The target is nitrogen regulatory protein P-II from the Terrabacteria group.

Target sequence: MELKNAKLVVIITEAAIESNIISLIKSMGIKGYTIYHGVTGEGDRGVRFGSGGLGGFGENVRIETVISSEEKAEKVMREVCEQYLNNYAGIVYATDVRVIRIEKFSKK

Starting nanobody, numbered sequentially along its chain: QVQLQESGGGLVQPGGSLRLSCAASGSIADANTMGWYRQPPGKQREWVATINSDGKTFYADSVKGRFAISRDNAKNTVYLQMNDLKPEDTAVYYCNALRKGSPSWGQGTQVTVSS

Predicted complex (target, then binder):
């Protein structure tokens, strides 16, 4: 079994810009992503922010994508932050992960 | 809420130029992000360019150096100057305005680049 290093990039922001974020990351060649819609105000949010824009009000989305290239991961994070997060509440962050195969992970 | 109307599309030869306009029915001064998207024939809509409220601009790699986005808040209009047009730029172009909690899309204007 061979593990490969990758970055899990997480974008949490207002639901209103979900389609804009998806269009942006697809323009950078990102095909595999997961979207969580559990912030519809049903009483439980899977992720909480300390930021003034997202805590306890409004609808939020969490978008996750695993990116094998550190350079591409940094570009994705920079573009999302620069284009949207100065004006919309949210956060983008990355963590190191190990994956067995990028293609097999994206198929799940 | 805000209605957007694109104009300026048409037929142009490769290497030519067009300027698209997006007129808003209300003030865009409080729109956080304005952008242009395009849908090529038989393909999904794709991002082209974005301009934020602070005036900073962003472009897809395929159009960098050829296209320029701008906004005129006094006229409630966003522009896309398209230079050195190529057949692959053929698409319906849509304007988008992101206001907090209330995104708006235009109806689109056709751009055809053909000899």

Every structure and outcome here is a computed prediction, not a laboratory measurement.

## Round 1: Position 103

Problem: Is P103D a neutral change for predicted binding?

Solution: No, it is strongly detrimental. Binder Pro103, in CDR3, only grazes target Ala16. With aspartate, the binder cannot be placed reliably, perhaps because a negative charge is poorly accommodated here. The starting design remains the parent sequence.

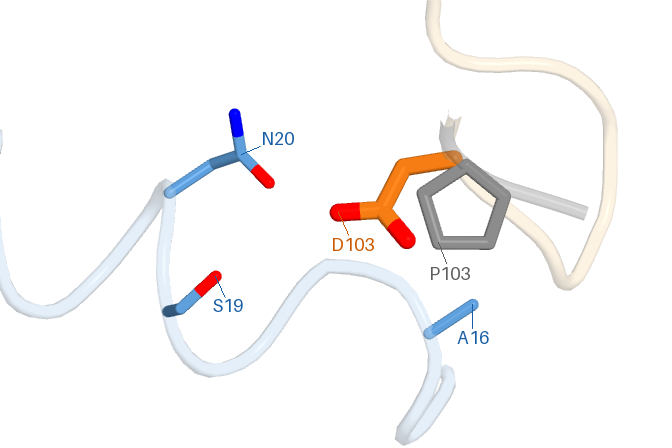
P103D on the parent's pose near target Ala16, Ser19 and Asn20, with the old side chain gray, the new orange and target residues blue. Dashes in these pictures mark polar contacts in a single prediction; the description keeps to bonds found in a majority of the models.

## Round 2: Position 52

Problem: Predict the effect of N52W on complex formation.

Solution: Complex formation is predicted to be heavily disfavored. Binder Asn52, in CDR2, hydrogen-bonds to the backbone of target Gln83. The mutant has no dependable pose; a bulky indole probably fits badly where a small amide sat.

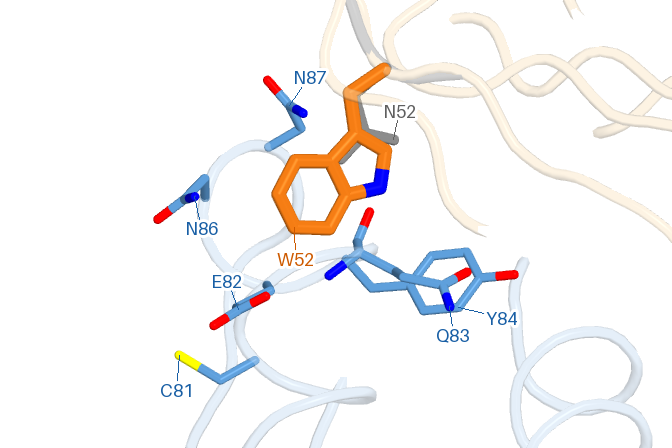
N52W on the parent's pose near target Glu82, Gln83 and Asn87.

## Round 3: Positions 53, 58 and 96

Problem: Would S53A/F58Y/N96S hurt how the modelled binder sticks?

Solution: Yes, it is predicted to hurt. In CDR2, binder Ser53 brushes target Asn87, and binder Phe58 rests against target Glu82 and Gln83. In CDR3, binder Asn96 hydrogen-bonds to target Asn20. The mutant's placement is uncertain. Serine may be too short to reach Asn20, but no single mutation can be blamed.

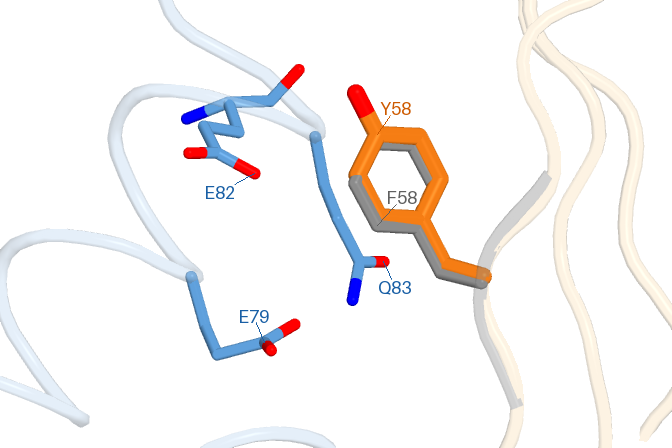
F58Y on the parent's pose near target Glu79, Glu82 and Gln83.

## Round 4: Position 103

Problem: With P103N, would the modelled binder hold the target more firmly?

Solution: Yes, it is predicted to hold more firmly. Where proline made glancing contact, binder Asn103 hydrogen-bonds to the target's Ala16 backbone and to Asn20. Asparagine is about the size of aspartate, but is uncharged and can donate hydrogen bonds, which probably explains their different fates. This becomes the parent sequence.

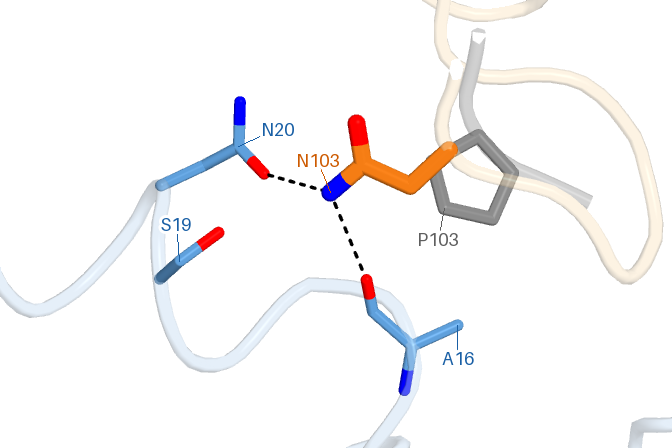
P103N beside target Ala16, Ser19 and Asn20.

## Round 5: Position 33

Problem: Does T33V leave predicted binding intact?

Solution: No, it severely impairs it. Binder Thr33, in CDR1, lightly touches target Gln83 and Tyr84, and the mutant finds no trustworthy pose. Valine keeps the shape but swaps a hydroxyl for a methyl, so polarity may matter, although such faint contacts do not explain the loss.

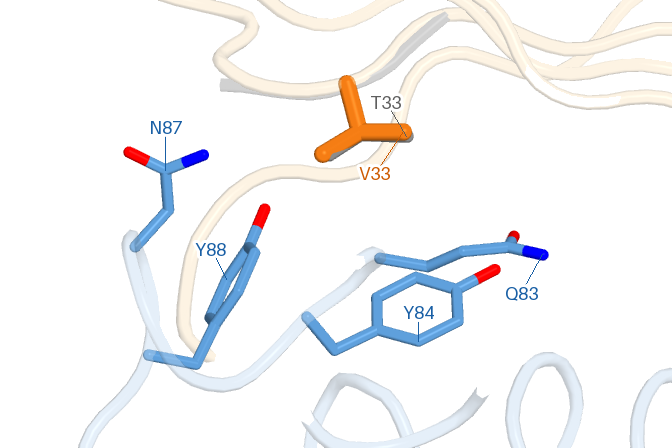
T33V on the parent's pose near target Gln83, Tyr84, Asn87 and Tyr88.

## Round 6: Positions 53, 54 and 101

Problem: Would you expect S53K/D54S/G101P to loosen the binder's hold?

Solution: No, the predicted hold tightens. None of these CDR2 and CDR3 positions touches the target consistently, before or after. Elsewhere, binder Lys100 regains the starting design's salt bridge to target Glu14, while binder Asn52 loses its bond to the target's Gln83 backbone. Proline might steady CDR3, but the credit belongs to the whole set, which joins the parent sequence.

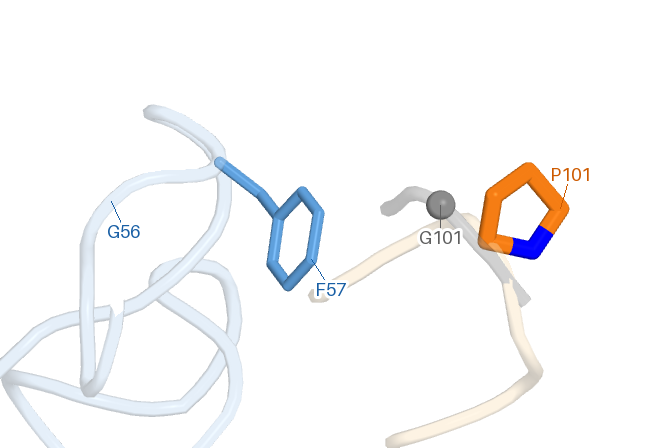
G101P with target Gly56 and Phe57.

## Round 7: Position 100

Problem: Is K100P neutral as far as predicted binding goes?

Solution: No, it is detrimental. Binder Lys100, in CDR3, pairs with target Glu14, hydrogen-bonds to the target's Asn87 backbone and lies against Tyr88. Proline keeps only the Tyr88 contact, suggesting that lysine's charged tip adds something a hydrocarbon ring cannot.

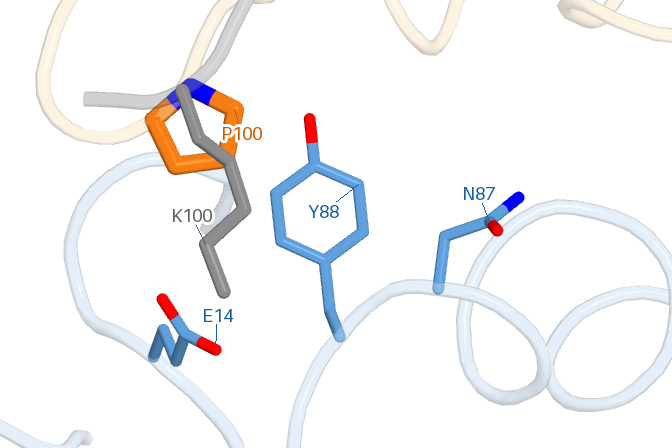
K100P beside target Glu14, Asn87 and Tyr88.

## Round 8: Positions 50, 101 and 103

Problem: Predict how T50V/P101F/N103R affects complex formation.

Solution: The complex is predicted to be strongly disfavored. Binder Thr50, in CDR2, hydrogen-bonds to target Gln83, binder Asn103 bonds to target Ala16 and Asn20, and binder Pro101 has no lasting partner. The mutant cannot be positioned with confidence. Valine lacks the hydroxyl and arginine may be too long, but their effects cannot be separated from phenylalanine's.

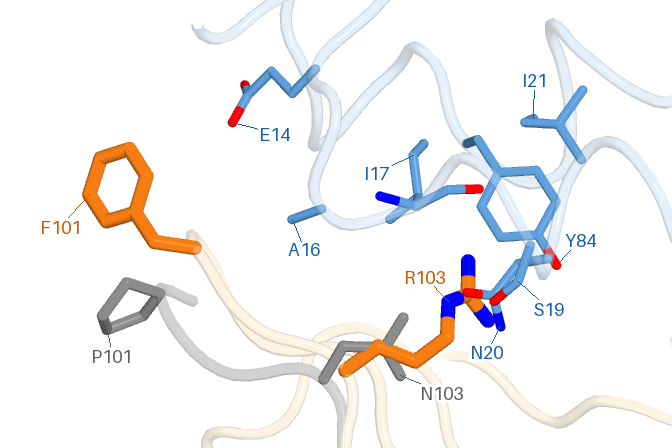
N103R and P101F on the parent's pose, with target residues including Glu14, Ala16 and Asn20.

## Round 9: Position 103

Problem: Would N103L hurt the modelled binder's grip?

Solution: Yes, it is predicted to hurt badly. Binder Asn103's hydrogen bonds give way to leucine's weak touches on target Ala16, Ser19 and Asn20. Binder Tyr37 also loses a hydrogen bond to target Tyr84. Leucine branches like asparagine but is nonpolar, so shape alone seems insufficient.

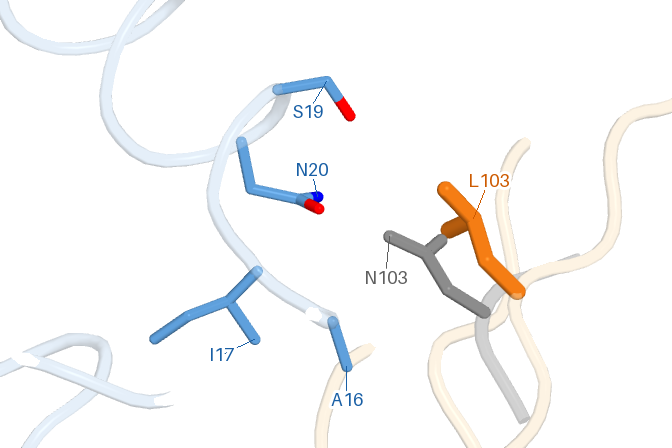
N103L beside target Ala16, Ile17, Ser19 and Asn20.

## Round 10: Position 101

Problem: Had the binder carried P101M, would its predicted hold be firmer?

Solution: No, about as firm as before. Neither residue engages the target steadily. The salt bridge from binder Lys100 to target Glu14 disappears, while binder Arg45 gains a hydrogen bond to target Ser23 and binder Glu46 meets target Ser27. These shifts may offset each other. The parent sequence keeps proline.

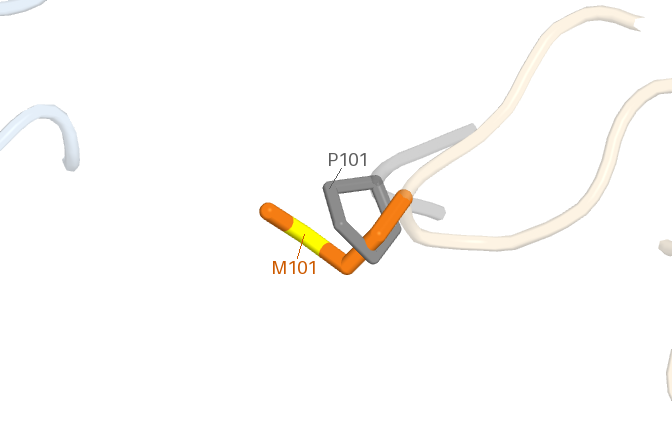
P101M, with no target residue close enough to draw.

## Round 11: Position 96

Problem: Does predicted binding survive N96T intact?

Solution: No, it is greatly impaired. Binder Asn96 hydrogen-bonds to target Asn20, whereas threonine makes no stable contact. Binder Asn103 also loses its bond to Asn20, and binder Leu98 leaves target Ile17 and Tyr88. The longer amide apparently helps seat the surrounding CDR3.

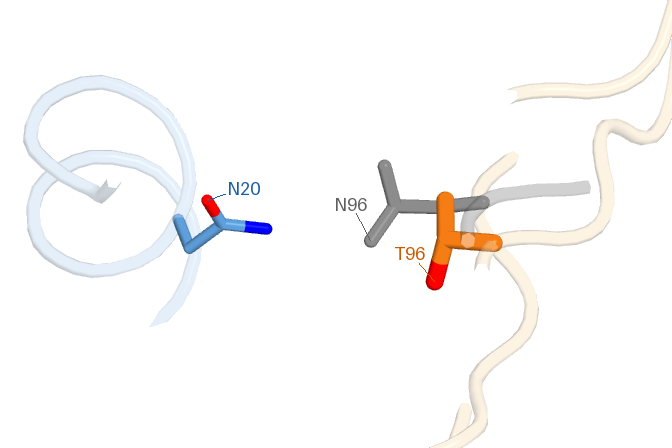
N96T beside target Asn20.

## Round 12: Position 34

Problem: Would you expect M34V to loosen the hold on the target?

Solution: No, it is predicted to tighten it. This CDR1 position makes no persistent target contact with either side chain. In the binder's framework, however, Gln44 and Glu46 settle against target Lys26, and Gln44 gains a hydrogen bond to target Tyr33. Position 34 usually faces a nanobody's core, so altered internal packing may be responsible. Val34 enters the parent sequence.

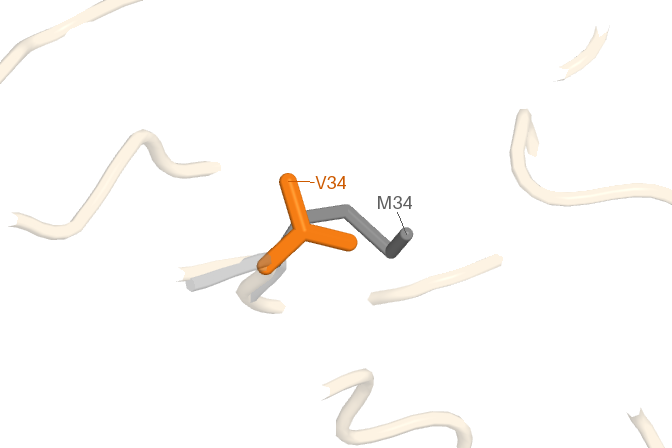
M34V, with no target residue near enough to show.

## Round 13: Position 98

Problem: Is L98K a neutral change in the modelled complex?

Solution: No, it is highly detrimental to predicted binding. Binder Leu98, in CDR3, nestles among target Ile17, Asn20, Tyr84 and Tyr88. With lysine, no reliable pose emerges. Burying a charge in this largely hydrophobic patch probably costs too much.

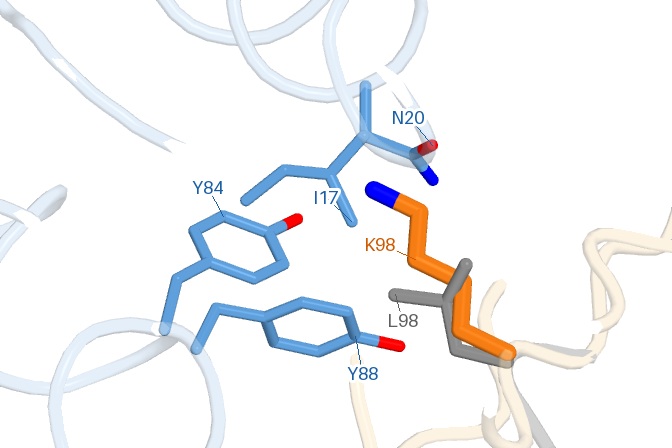
L98K on the parent's pose among target Ile17, Asn20, Tyr84 and Tyr88.

## Round 14: Position 103

Problem: Predict what N103Q does to complex formation.

Solution: It is predicted to be sharply disfavored. Glutamine keeps binder Asn103's bond to the target's Ala16 backbone but loses the one to Asn20. Binder Gln44 and Glu46 also give up the contacts gained with M34V, though binder Lys56 forms a salt bridge with target Glu82. An extra methylene seems enough to misplace the amide.

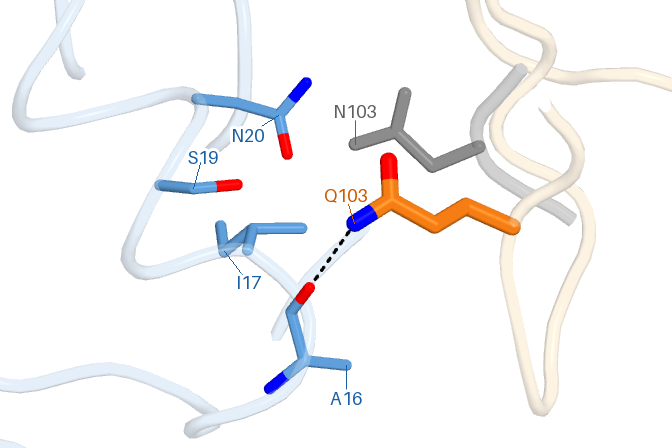
N103Q beside target Ala16, Ile17, Ser19 and Asn20.

## Round 15: Positions 58, 98 and 100

Problem: Would F58W/L98R/K100S hurt how the modelled binder sticks?

Solution: Yes, it is predicted to hurt greatly. The binder adopts a different pose. Its residue 58 leaves target Glu82 and Gln83 for Ala15, Ala16 and Glu59. Binder Arg98 keeps only target Tyr88 from leucine's patch and bonds to the Asn87 backbone. Binder Ser100 trades lysine's partners for target Tyr84 and the Gln83 backbone. Earlier losses at 98 and 100 make those positions suspects, but nothing isolates the cause.

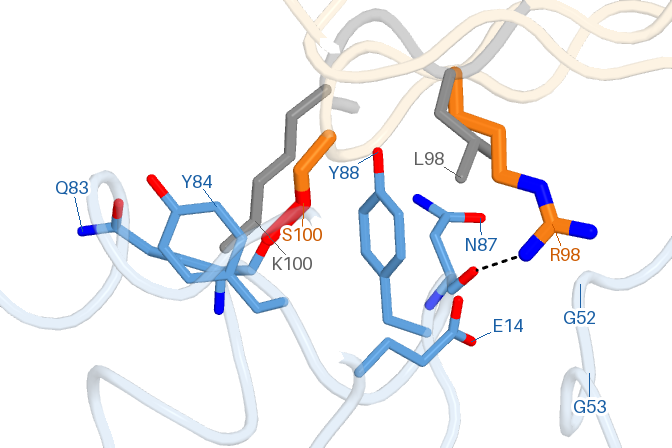
L98R and K100S, with the old binder laid onto the new pose, near target Glu14, Gln83, Tyr84, Asn87 and Tyr88.

## Round 16: Position 32

Problem: With N32G, would the modelled binder hold on more firmly?

Solution: No, the predicted hold is less firm. Binder Asn32, in CDR1, leans on target Asn87, a contact glycine loses. Binder Thr33 gains contacts with target Gln83 and Tyr84, and binder Lys56 pairs with target Glu82, but the Gln44 and Glu46 contacts gained with M34V vanish. Glycine may make the loop too flexible.

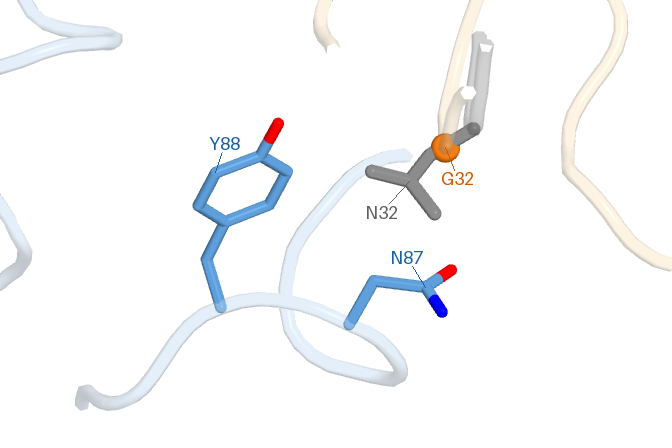
N32G beside target Asn87 and Tyr88.

## What the target wants

The best design comes from round 12 and carries M34V/S53K/D54S/G101P/N103N's parent change P103N. Its interface is confidently modelled, and its predicted binding is far better than the start's.

Final sequence: QVQLQESGGGLVQPGGSLRLSCAASGSIADANTVGWYRQPPGKQREWVATINKSGKTFYADSVKGRFAISRDNAKNTVYLQMNDLKPEDTAVYYCNALRKPSNSWGQGTQVTVSS

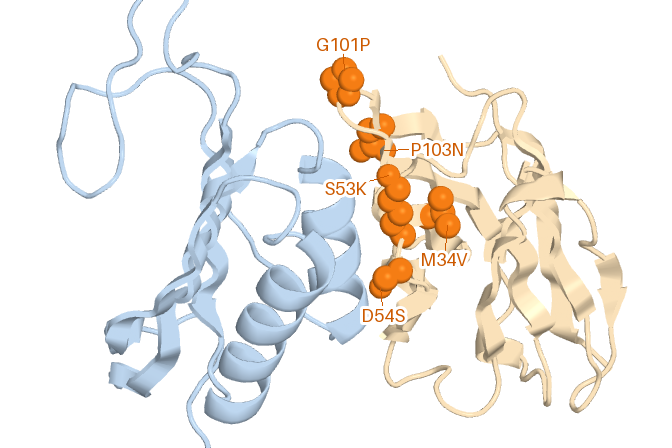
The final complex, with the target pale blue, the binder pale orange and side chains differing from the start as orange spheres.

In the binder's CDR3, the predictions favor short, neutral amides at 96 and 103 around target Asn20, hydrophobic leucine at 98 against target Ile17, Tyr84 and Tyr88, and lysine at 100 reaching target Glu14. They also favor keeping binder Asn32, Thr33 and Asn52, and indirect gains can come from positions such as 34.

Binder Thr50 and Phe58 meet target Gln83, but are never changed alone. The framework also contributes, though it goes untested: binder Tyr37 bonds to target Asn20 and Tyr84, Gln44 and Glu46 meet target Lys26, Trp47 covers target Ser23 and Leu24, and Asp61 pairs with target Lys75.

The predictions argue against positive charge at 98, great bulk at 52, proline at 100 and glycine at 32. Even conservative swaps such as N103Q, N96T and T33V fare badly, suggesting that this surface is particular about both the reach and the polarity of a side chain.